Researcher: The surface this nanobody covers is mostly beta strand, with adjoining loops and a little helix, on a VOC domain-containing protein from Actinomycetes.

The target sequence is: MSIATLRGVTLDCADPRALARFYQELTGMQLGYDSDEFVALTDGSGCDLGFQRVDGYRAPQWPGQDVPQQMHLDLRVADLDAAEKSALGCGAVRPDHQPGGDRWRVLLDPAGHPFCLVTG

The starting nanobody is: EVQLVESGGGLVQAGGSLRLFCAASGFTVSDYQMSWLRQAPGKRREWVALINKEGKINYADSVKDRFTISRDNAKNTVSLQMNSLKPEDTAIYFCARFEVERKGRWSIFFQYWGQGTQVTVSS

This is the structural model for those sequences.
């Protein structure tokens, strides 16, 4: 038996409801908690995706280190091109720098967090 | 001590109705977001309905227009009226209290669950 179970990952943002809506559209996760200060999405896996408001929020500046990302999400998809097109339609942004070539895609969510689309 | 006890589950034929109740103790239900979730055999737990502190209500698409969440502040209970039940609604139904504690820019999400009540919808 492990000491702990991963129960969630929380992302900082200026607008928890707006960022949660993006990930809900992208992942199909369900609304688990709703407030101005914090929103949670769940899919019953035991690991919730949380969104907390930070007053004076500053987005990461990827790929640089001036305002570095600390972590990123990896989202499994069936097809990189189809998934990217759909994510852009939901409000993601594609940065010019793409270290994954044909193997994965980096996109930015509406709060500027980089995340990866992967097939494996 | 925070406690949530669900009741009202049982066996019902498709098209029928049930009303679930969640009796809360150790806290006031109107001070928190209260939710119903369910877990069918072999499936992940899914949310069904919520009512937040301000009284705003949301439903999962699969139960919208068939289920109604409500709370009774005098009895300190939350209920789920389930109409037009389908075999797909068969699950253990859980009542939950959700709370976010915020310290500056930090938020901690606390979850308190009942033991669940079985709902079985036969064809």
């Amino acid at each position: 038996m492990s000491i702990a179970t991963l129960r969630g990952v929380t992302l900082d943002c200026a607008d928890p409801r707006a960022l949660a809506r993006f990930y809900q559209e992208l992942t199909g996760m369900q609304l688990g908690y709703d407030s101005d200060e914090f929103v949670a999405l769940t899919d019953g896996s035991g690991c919730d995706l949380g969104f907390q408001r930070v007053d004076g929020y500053r987005a990461p500046q990827w790929p640089g280190q001036d305002v570095p990302q600390q972590m990123h999400l990896d989202l499994r998809v069936a097809d990189l091109d189809a998934a990217e097109k759909s994510a852009l339609g939901c409000g993601a942004v594609r940065p010019d720098h793409q270290p994954g070539g044909d193997r994965w895609r980096v996109l930015l969510d509406p709060a500027g967090h980089p995340f990866c689309l992967v097939t494996g | 001590e925070v406690q949530l006890v669900e009741s009202g589950g049982g066996l019902v034929q498709a098209g029928g109705s049930l009303r679930l109740f969640c009796a809360a103790s150790g806290f006031t239900v109107s001070d928190y977001q209260m939710s119903w979730l369910r877990q069918a055999p072999g499936k992940r737990r899914e949310w069904v309905a919520l009512i937040n502190k301000e009284g705003k209500i949301n439903y999962a698409d699969s139960v919208k227009d068939r289920f109604t969440i409500s709370r009774d502040n005098a009895k300190n209970t939350v209920s789920l009226q389930m109409n037009s039940l389908k075999p797909e609604d068969t699950a253990i139904y859980f009542c939950a209290r959700f709370e976010v504690e915020r310290k500056g820019r930090w938020s901690i999400f606390f979850q308190y669950w009942g033991q669940g009540t079985q709902v079985t919808v036969s064809s």

How should I read the variants?

Modeller: Every structure and change in binding here is a computational prediction rather than an observation. Each trial mutates the best design so far, the template, and is compared with it. Numbering is sequential along each chain and follows no antibody scheme.

Researcher: What does arginine 102 to lysine do, in the binder's CDR3?

Modeller: It is predicted to destabilize the complex. Arg102 lies against target Glu37 and hydrogen-bonds to the backbone of target Arg53, despite their like charges. With lysine, the binder cannot be placed reliably, which suggests that positive charge alone does not replace what arginine provides.

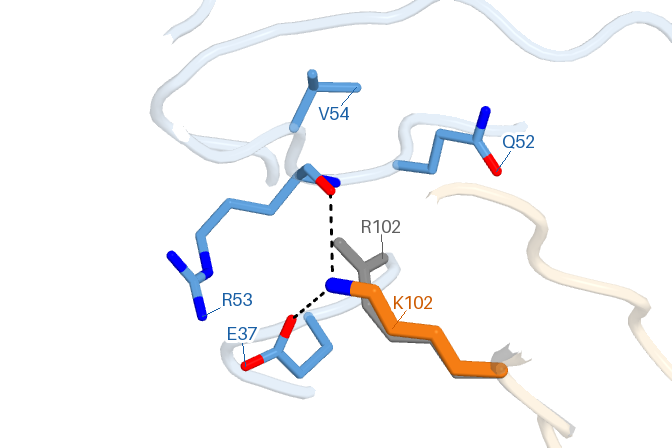
Arginine 102 to lysine, with the old side chain gray, the new one orange, and target Glu37, Gln52, Arg53 and Val54 blue. Only one of the repeated predictions is pictured each time, with dashes for its possible hydrogen bonds; the description keeps to bonds found in a majority of the models.

Researcher: What about glutamine 33 to leucine in CDR1, with phenylalanine 98 to lysine in CDR3?

Modeller: The pair is computed to be unfavorable. Binder Gln33 hydrogen-bonds to the target backbone at Gly32 and Asp34, and both it and binder Phe98 rest against target Tyr33. The variant's binding mode is uncertain, and this trial cannot divide the blame between removing an amide and replacing a ring with a charge.

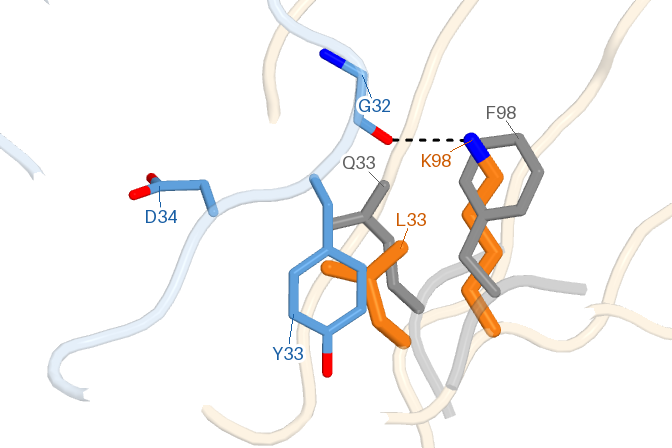
Glutamine 33 to leucine and phenylalanine 98 to lysine, with target Gly32, Tyr33 and Asp34.

Researcher: And arginine 102 to asparagine with glutamine 111 to asparagine, both in CDR3?

Modeller: That variant is a poorer predicted binder. Shorter side chains may fail to reach Arg102's target partners, Glu37 and Arg53, or to keep Gln111's hydrogen bond to target Asp48. No dependable arrangement emerges to check either idea.

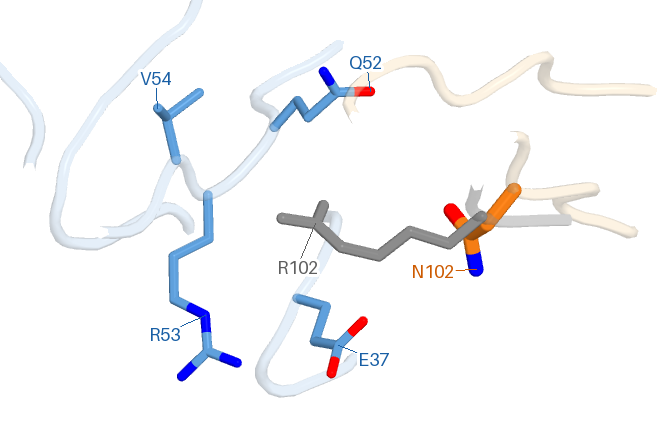
Arginine 102 to asparagine, beside target Glu37 and Arg53.

Researcher: How does phenylalanine 109 to leucine fare, in CDR3?

Modeller: It is predicted to stabilize the complex, and the variant becomes the template. Phe109 contacts target Tyr33, Phe38 and Ala40. Leucine keeps only Tyr33 of those, along with the backbone hydrogen bond to target Arg7. Elsewhere, binder Asn52 gains a hydrogen bond to target Asp34, binder Arg102 no longer crowds the charge of target Arg53, and binder Gln111 loses its bond to target Asp48. A smaller hydrophobic residue may let the whole interface settle differently.

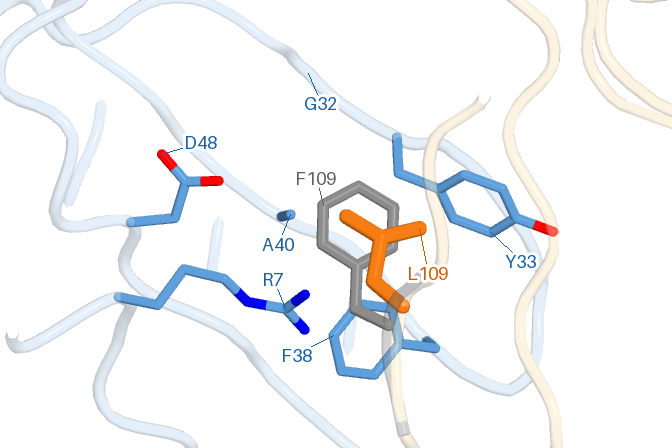
Phenylalanine 109 to leucine, among target Arg7, Tyr33, Phe38 and Ala40.

Researcher: What follows from asparagine 58 to valine in CDR2, with phenylalanine 98 to tyrosine?

Modeller: Together they are predicted to be damaging. Position 58 still meets target Leu31, position 98 still meets target Tyr33, and binder Arg105 adds a contact with target Val54. The contacts do not explain the decline.

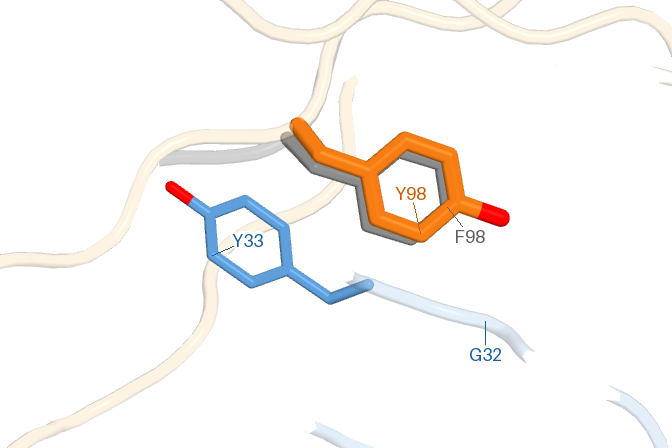
Phenylalanine 98 to tyrosine, beside target Gly32 and Tyr33.

Researcher: What about leucine 109 to glutamine?

Modeller: This mutation is computed to be unfavorable. Glutamine touches target Phe38 but gives up leucine's contact with Tyr33 and the backbone bond to Arg7. Binder Asn52 also loses its bond to target Asp34, and binder Arg102 its packing against target Glu37. A polar amide probably suits this aromatic patch less well than a hydrocarbon of similar size.

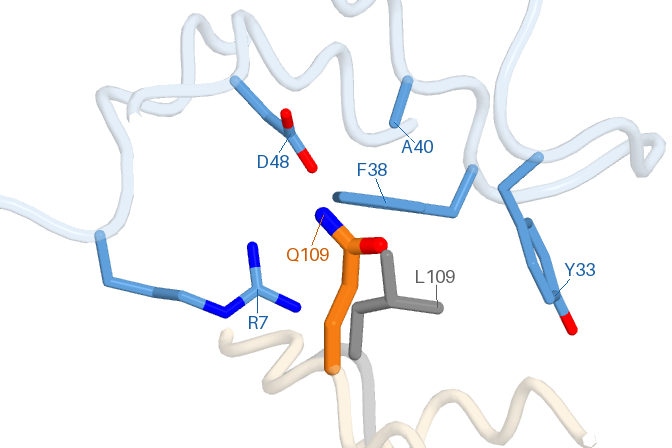
Leucine 109 to glutamine, with target Arg7, Tyr33 and Phe38.

Researcher: And asparagine 58 to isoleucine?

Modeller: It is predicted to be tolerated, with essentially no change, so the template keeps asparagine. Both residues lie against target Leu31, and isoleucine also reaches Asp34, while binder Arg102 comes close to the like charge of target Arg53 again. Extra hydrocarbon beside a carboxylate may offer little.

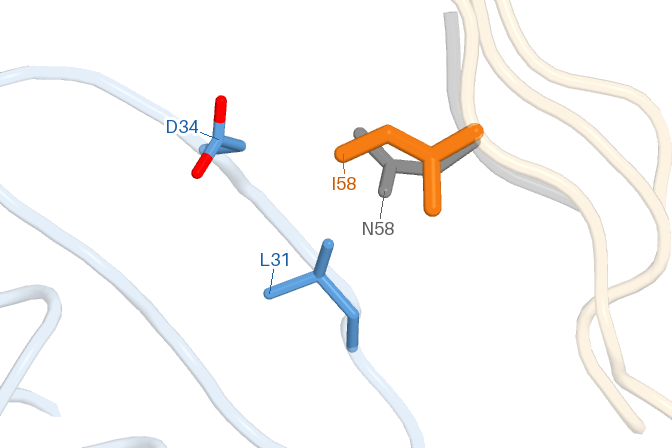
Asparagine 58 to isoleucine, beside target Leu31 and Asp34.

Researcher: What does glutamine 33 to leucine do by itself?

Modeller: It is predicted to destabilize the complex severely, leaving no trustworthy placement for the binder. Leucine could in principle still lean on target Tyr33, but its side chain cannot make glutamine's hydrogen bonds to the backbone of target Gly32 and Asp34. Those bonds probably help align the nanobody on this strand.

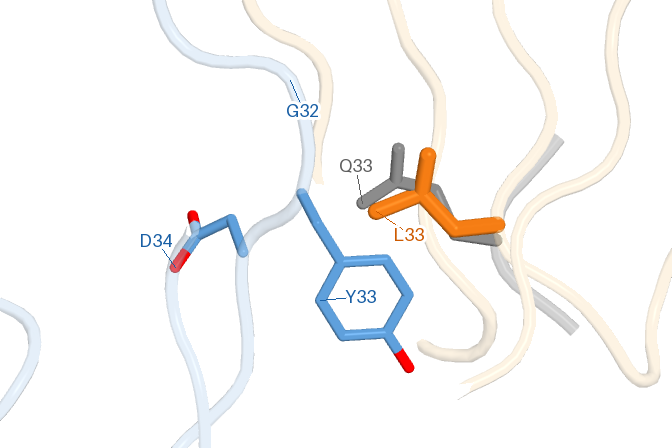
Glutamine 33 to leucine, with target Gly32, Tyr33 and Asp34.

Researcher: How about arginine 102 to aspartate with glutamine 111 to lysine?

Modeller: The result is a poorer predicted binder. In this template, Arg102 has a salt bridge to target Glu37 and a hydrogen bond to the Arg53 backbone, whereas aspartate makes no lasting contact. Lys111 forms a salt bridge with target Asp48, which glutamine only grazes, and binder Arg105 picks up target Val54. The losses at 102 may outweigh these gains, though the trial does not separate the mutations.

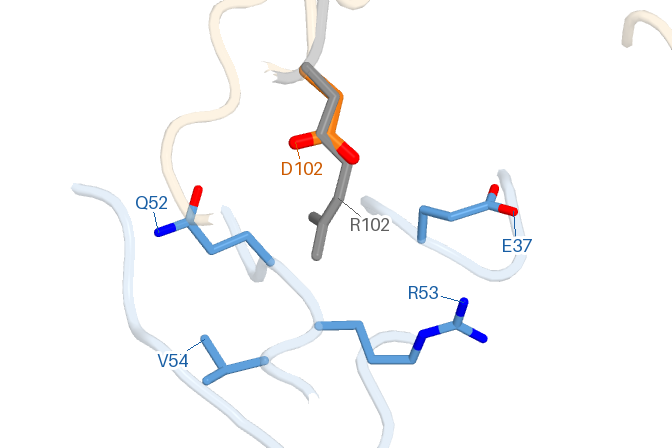
Arginine 102 to aspartate, with target Glu37 and Arg53.

Researcher: What happens with serine 107 to alanine, in CDR3?

Modeller: It is computed to be about neutral, and serine stays. Alanine loses the side-chain hydrogen bond and packing with target Gln52, but keeps the backbone bond to it and the contact with target Phe38. Binder Arg102 also stops resting against target Glu37. The hydroxyl appears dispensable, perhaps because the main chain still holds this segment in place.

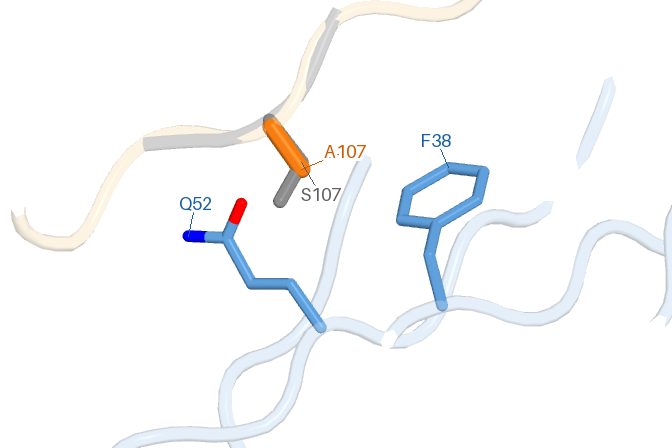
Serine 107 to alanine, beside target Phe38 and Gln52.

Researcher: What about lysine 56 to arginine in CDR2, with arginine 102 to tyrosine?

Modeller: The pair is predicted to be advantageous, and both enter the template. Arg56, like the lysine, sits near positively charged target Arg17, but it adds a salt bridge to target Asp34. Tyr102 gives up the salt bridge to target Glu37 while still touching that residue, keeps the bond to the backbone of target Arg53, and now lies against Arg53 too. A neutral ring may suit that mixed-charge spot, but either mutation could account for the gain.

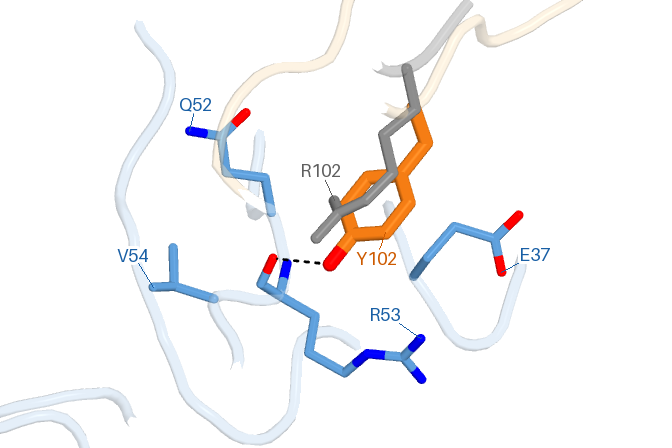
Arginine 102 to tyrosine, with target Glu37 and Arg53.

Researcher: And phenylalanine 98 to lysine alone?

Modeller: That is computed to be highly unfavorable. Phe98 sits against target Tyr33, and with lysine the binder has no well-defined position. The likely cost is trading a flat, nonpolar face for a flexible chain whose charge prefers water.

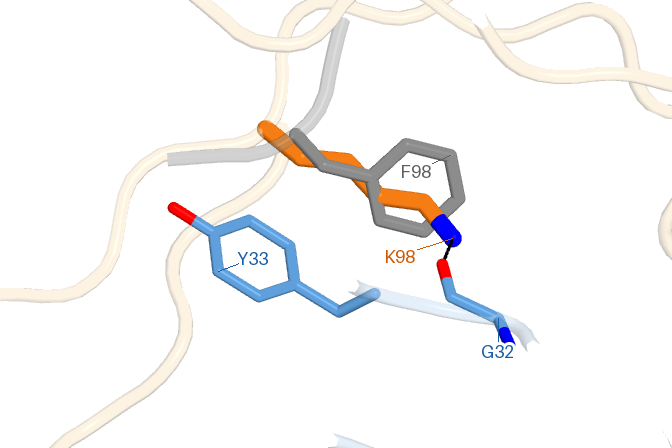
Phenylalanine 98 to lysine, beside target Gly32 and Tyr33.

Researcher: How does valine 100 to phenylalanine fare, in CDR3?

Modeller: It is predicted to destabilize the complex. The ring keeps valine's contacts with target Tyr33 and Phe38 and adds Glu37, while binder Leu109 also reaches Phe38. However, binder Tyr102 loses its contact with Glu37, and framework Arg44 its salt bridge to target Asp43. The added bulk seems to make new contacts at the expense of existing ones.

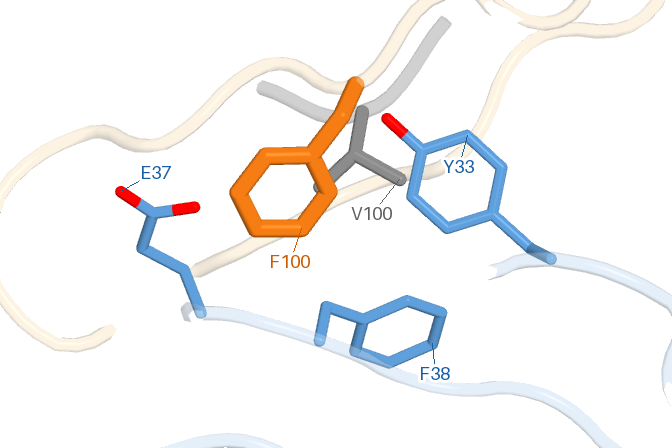
Valine 100 to phenylalanine, among target Tyr33, Glu37 and Phe38.

Researcher: What does asparagine 52 to methionine do, in CDR2?

Modeller: It gives a far poorer predicted binder, with no reliable bound arrangement. Asn52 hydrogen-bonds to both the backbone and the side chain of target Asp34. Methionine is longer and has no side-chain donor, so it probably cannot reproduce that pairing.

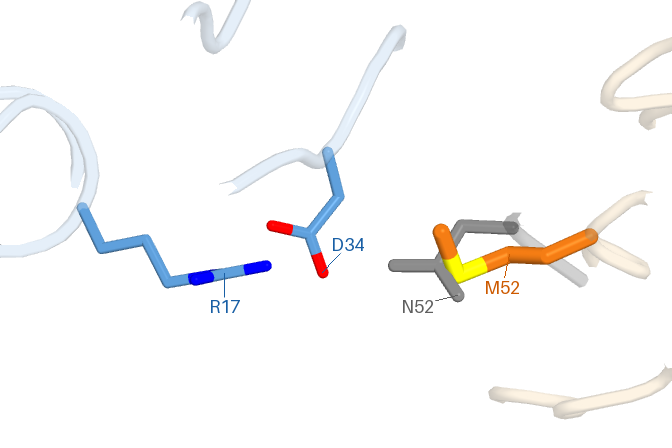
Asparagine 52 to methionine, with target Arg17 and Asp34.

Researcher: And arginine 56 to tyrosine?

Modeller: This is predicted to be very damaging. Arginine's salt bridge to target Asp34 gives way to a glancing touch. Tyrosine does remove the like charge near target Arg17, but pairing with the acid apparently matters much more in this template.

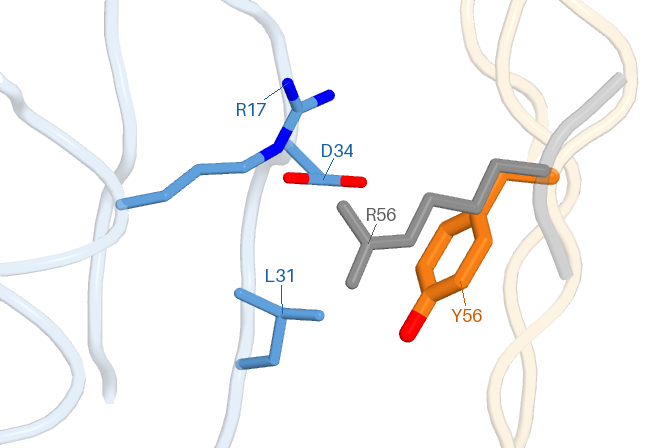
Arginine 56 to tyrosine, with target Arg17, Leu31 and Asp34.

Researcher: What about asparagine 52 to histidine, with arginine 105 to valine in CDR3?

Modeller: The combination is computed to be strongly unfavorable, and the binder's placement becomes uncertain. Histidine may not match asparagine's hydrogen-bond geometry at target Asp34. Arg105 touches target Val54 and bonds through its backbone to target Gln52, and a short, branched valine could disturb either contact. Neither mutation can be singled out.

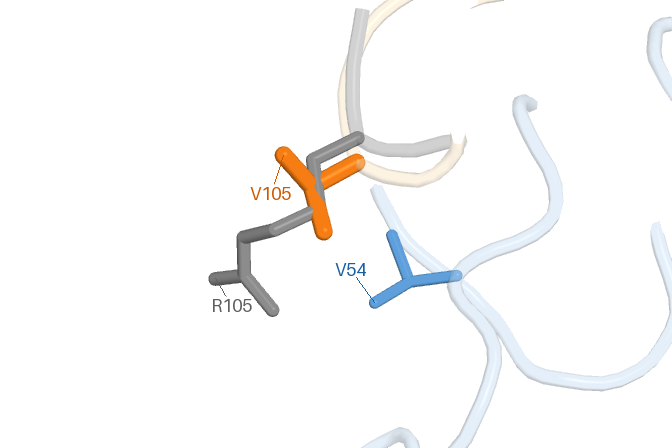
Arginine 105 to valine, beside target Val54.

Researcher: What happens with tryptophan 106 to isoleucine, in CDR3?

Modeller: It is computed to be favorable and joins the template. Both residues merely brush target Gln52, and binder Tyr102 loses its contact with target Glu37 and its bond to the Arg53 backbone. The contacts do not account for the gain, although a change in the loop's preferred shape is possible.

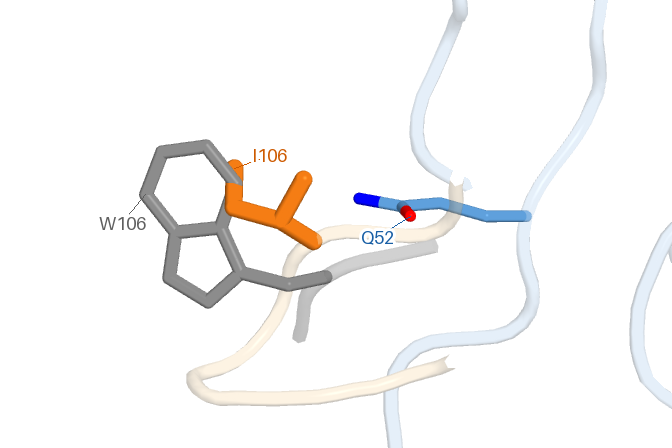
Tryptophan 106 to isoleucine, beside target Gln52.

Researcher: How about glutamate 99 to isoleucine with leucine 109 to tyrosine, both in CDR3?

Modeller: They are predicted to destabilize the complex. Position 99 loses its faint touch on target Tyr33. Tyr109 keeps the backbone bond to target Arg7, exchanges Tyr33 for Phe38 and Ala40, and hydrogen-bonds to Asp48. Meanwhile, binder Glu54 approaches the like charge of target Asp36, framework Arg44 loses its salt bridge to target Asp43, and framework Trp47 its backbone bond to target Gln30. A ring at 109 may shift the binder, though the mutation at 99 could also contribute.

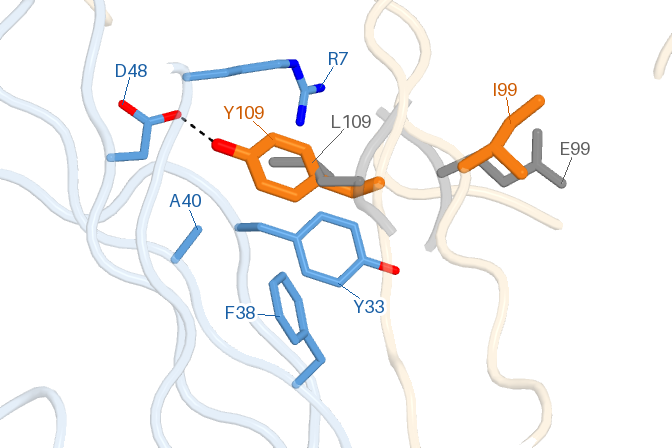
Leucine 109 to tyrosine and glutamate 99 to isoleucine, with target Arg7, Tyr33, Phe38, Ala40 and Asp48.

Researcher: Which design ranks highest overall?

Modeller: The one carrying lysine 56 to arginine, arginine 102 to tyrosine, tryptophan 106 to isoleucine and phenylalanine 109 to leucine. It is a far better predicted binder than the start, with moderate confidence in its modelled interface.

Its sequence is: EVQLVESGGGLVQAGGSLRLFCAASGFTVSDYQMSWLRQAPGKRREWVALINKEGRINYADSVKDRFTISRDNAKNTVSLQMNSLKPEDTAIYFCARFEVEYKGRISILFQYWGQGTQVTVSS

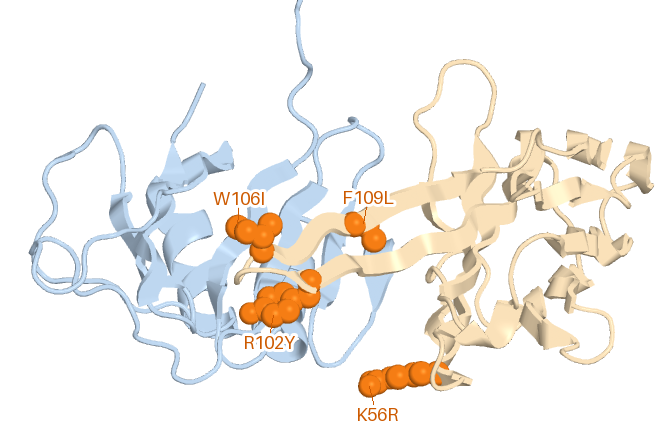
The whole final complex, with the target pale blue, the binder pale orange and the side chains that differ from the start as orange spheres.

Researcher: What does this target want from a binder?

Modeller: Around target Gly32 and Asp34, the predictions favor polar partners: the amides of binder Gln33 and Asn52, with a positive residue at 56, although Arg56's salt bridge is absent from the final model. Over target Tyr33 and Phe38, they favor nonpolar side chains of fitting size: phenylalanine at 98, valine at 100 and leucine at 109.

Around that core, binder positions 105 and 107 make backbone bonds to target Gln52, with serine or alanine serving at 107. Framework Arg44 and Trp47 hold target Asp43 and Gln30, while binder Leu50 and Asn58 cover target Leu31. Isoleucine is preferred to tryptophan at 106, and Tyr102 is supported only together with Arg56.

The predictions argue against hydrophobic replacements for the amides at 33 and 52, lysine at 98, tyrosine at 56 and glutamine at 109. They also disfavor aromatic bulk at 100 or 109, even where it touches more of the target.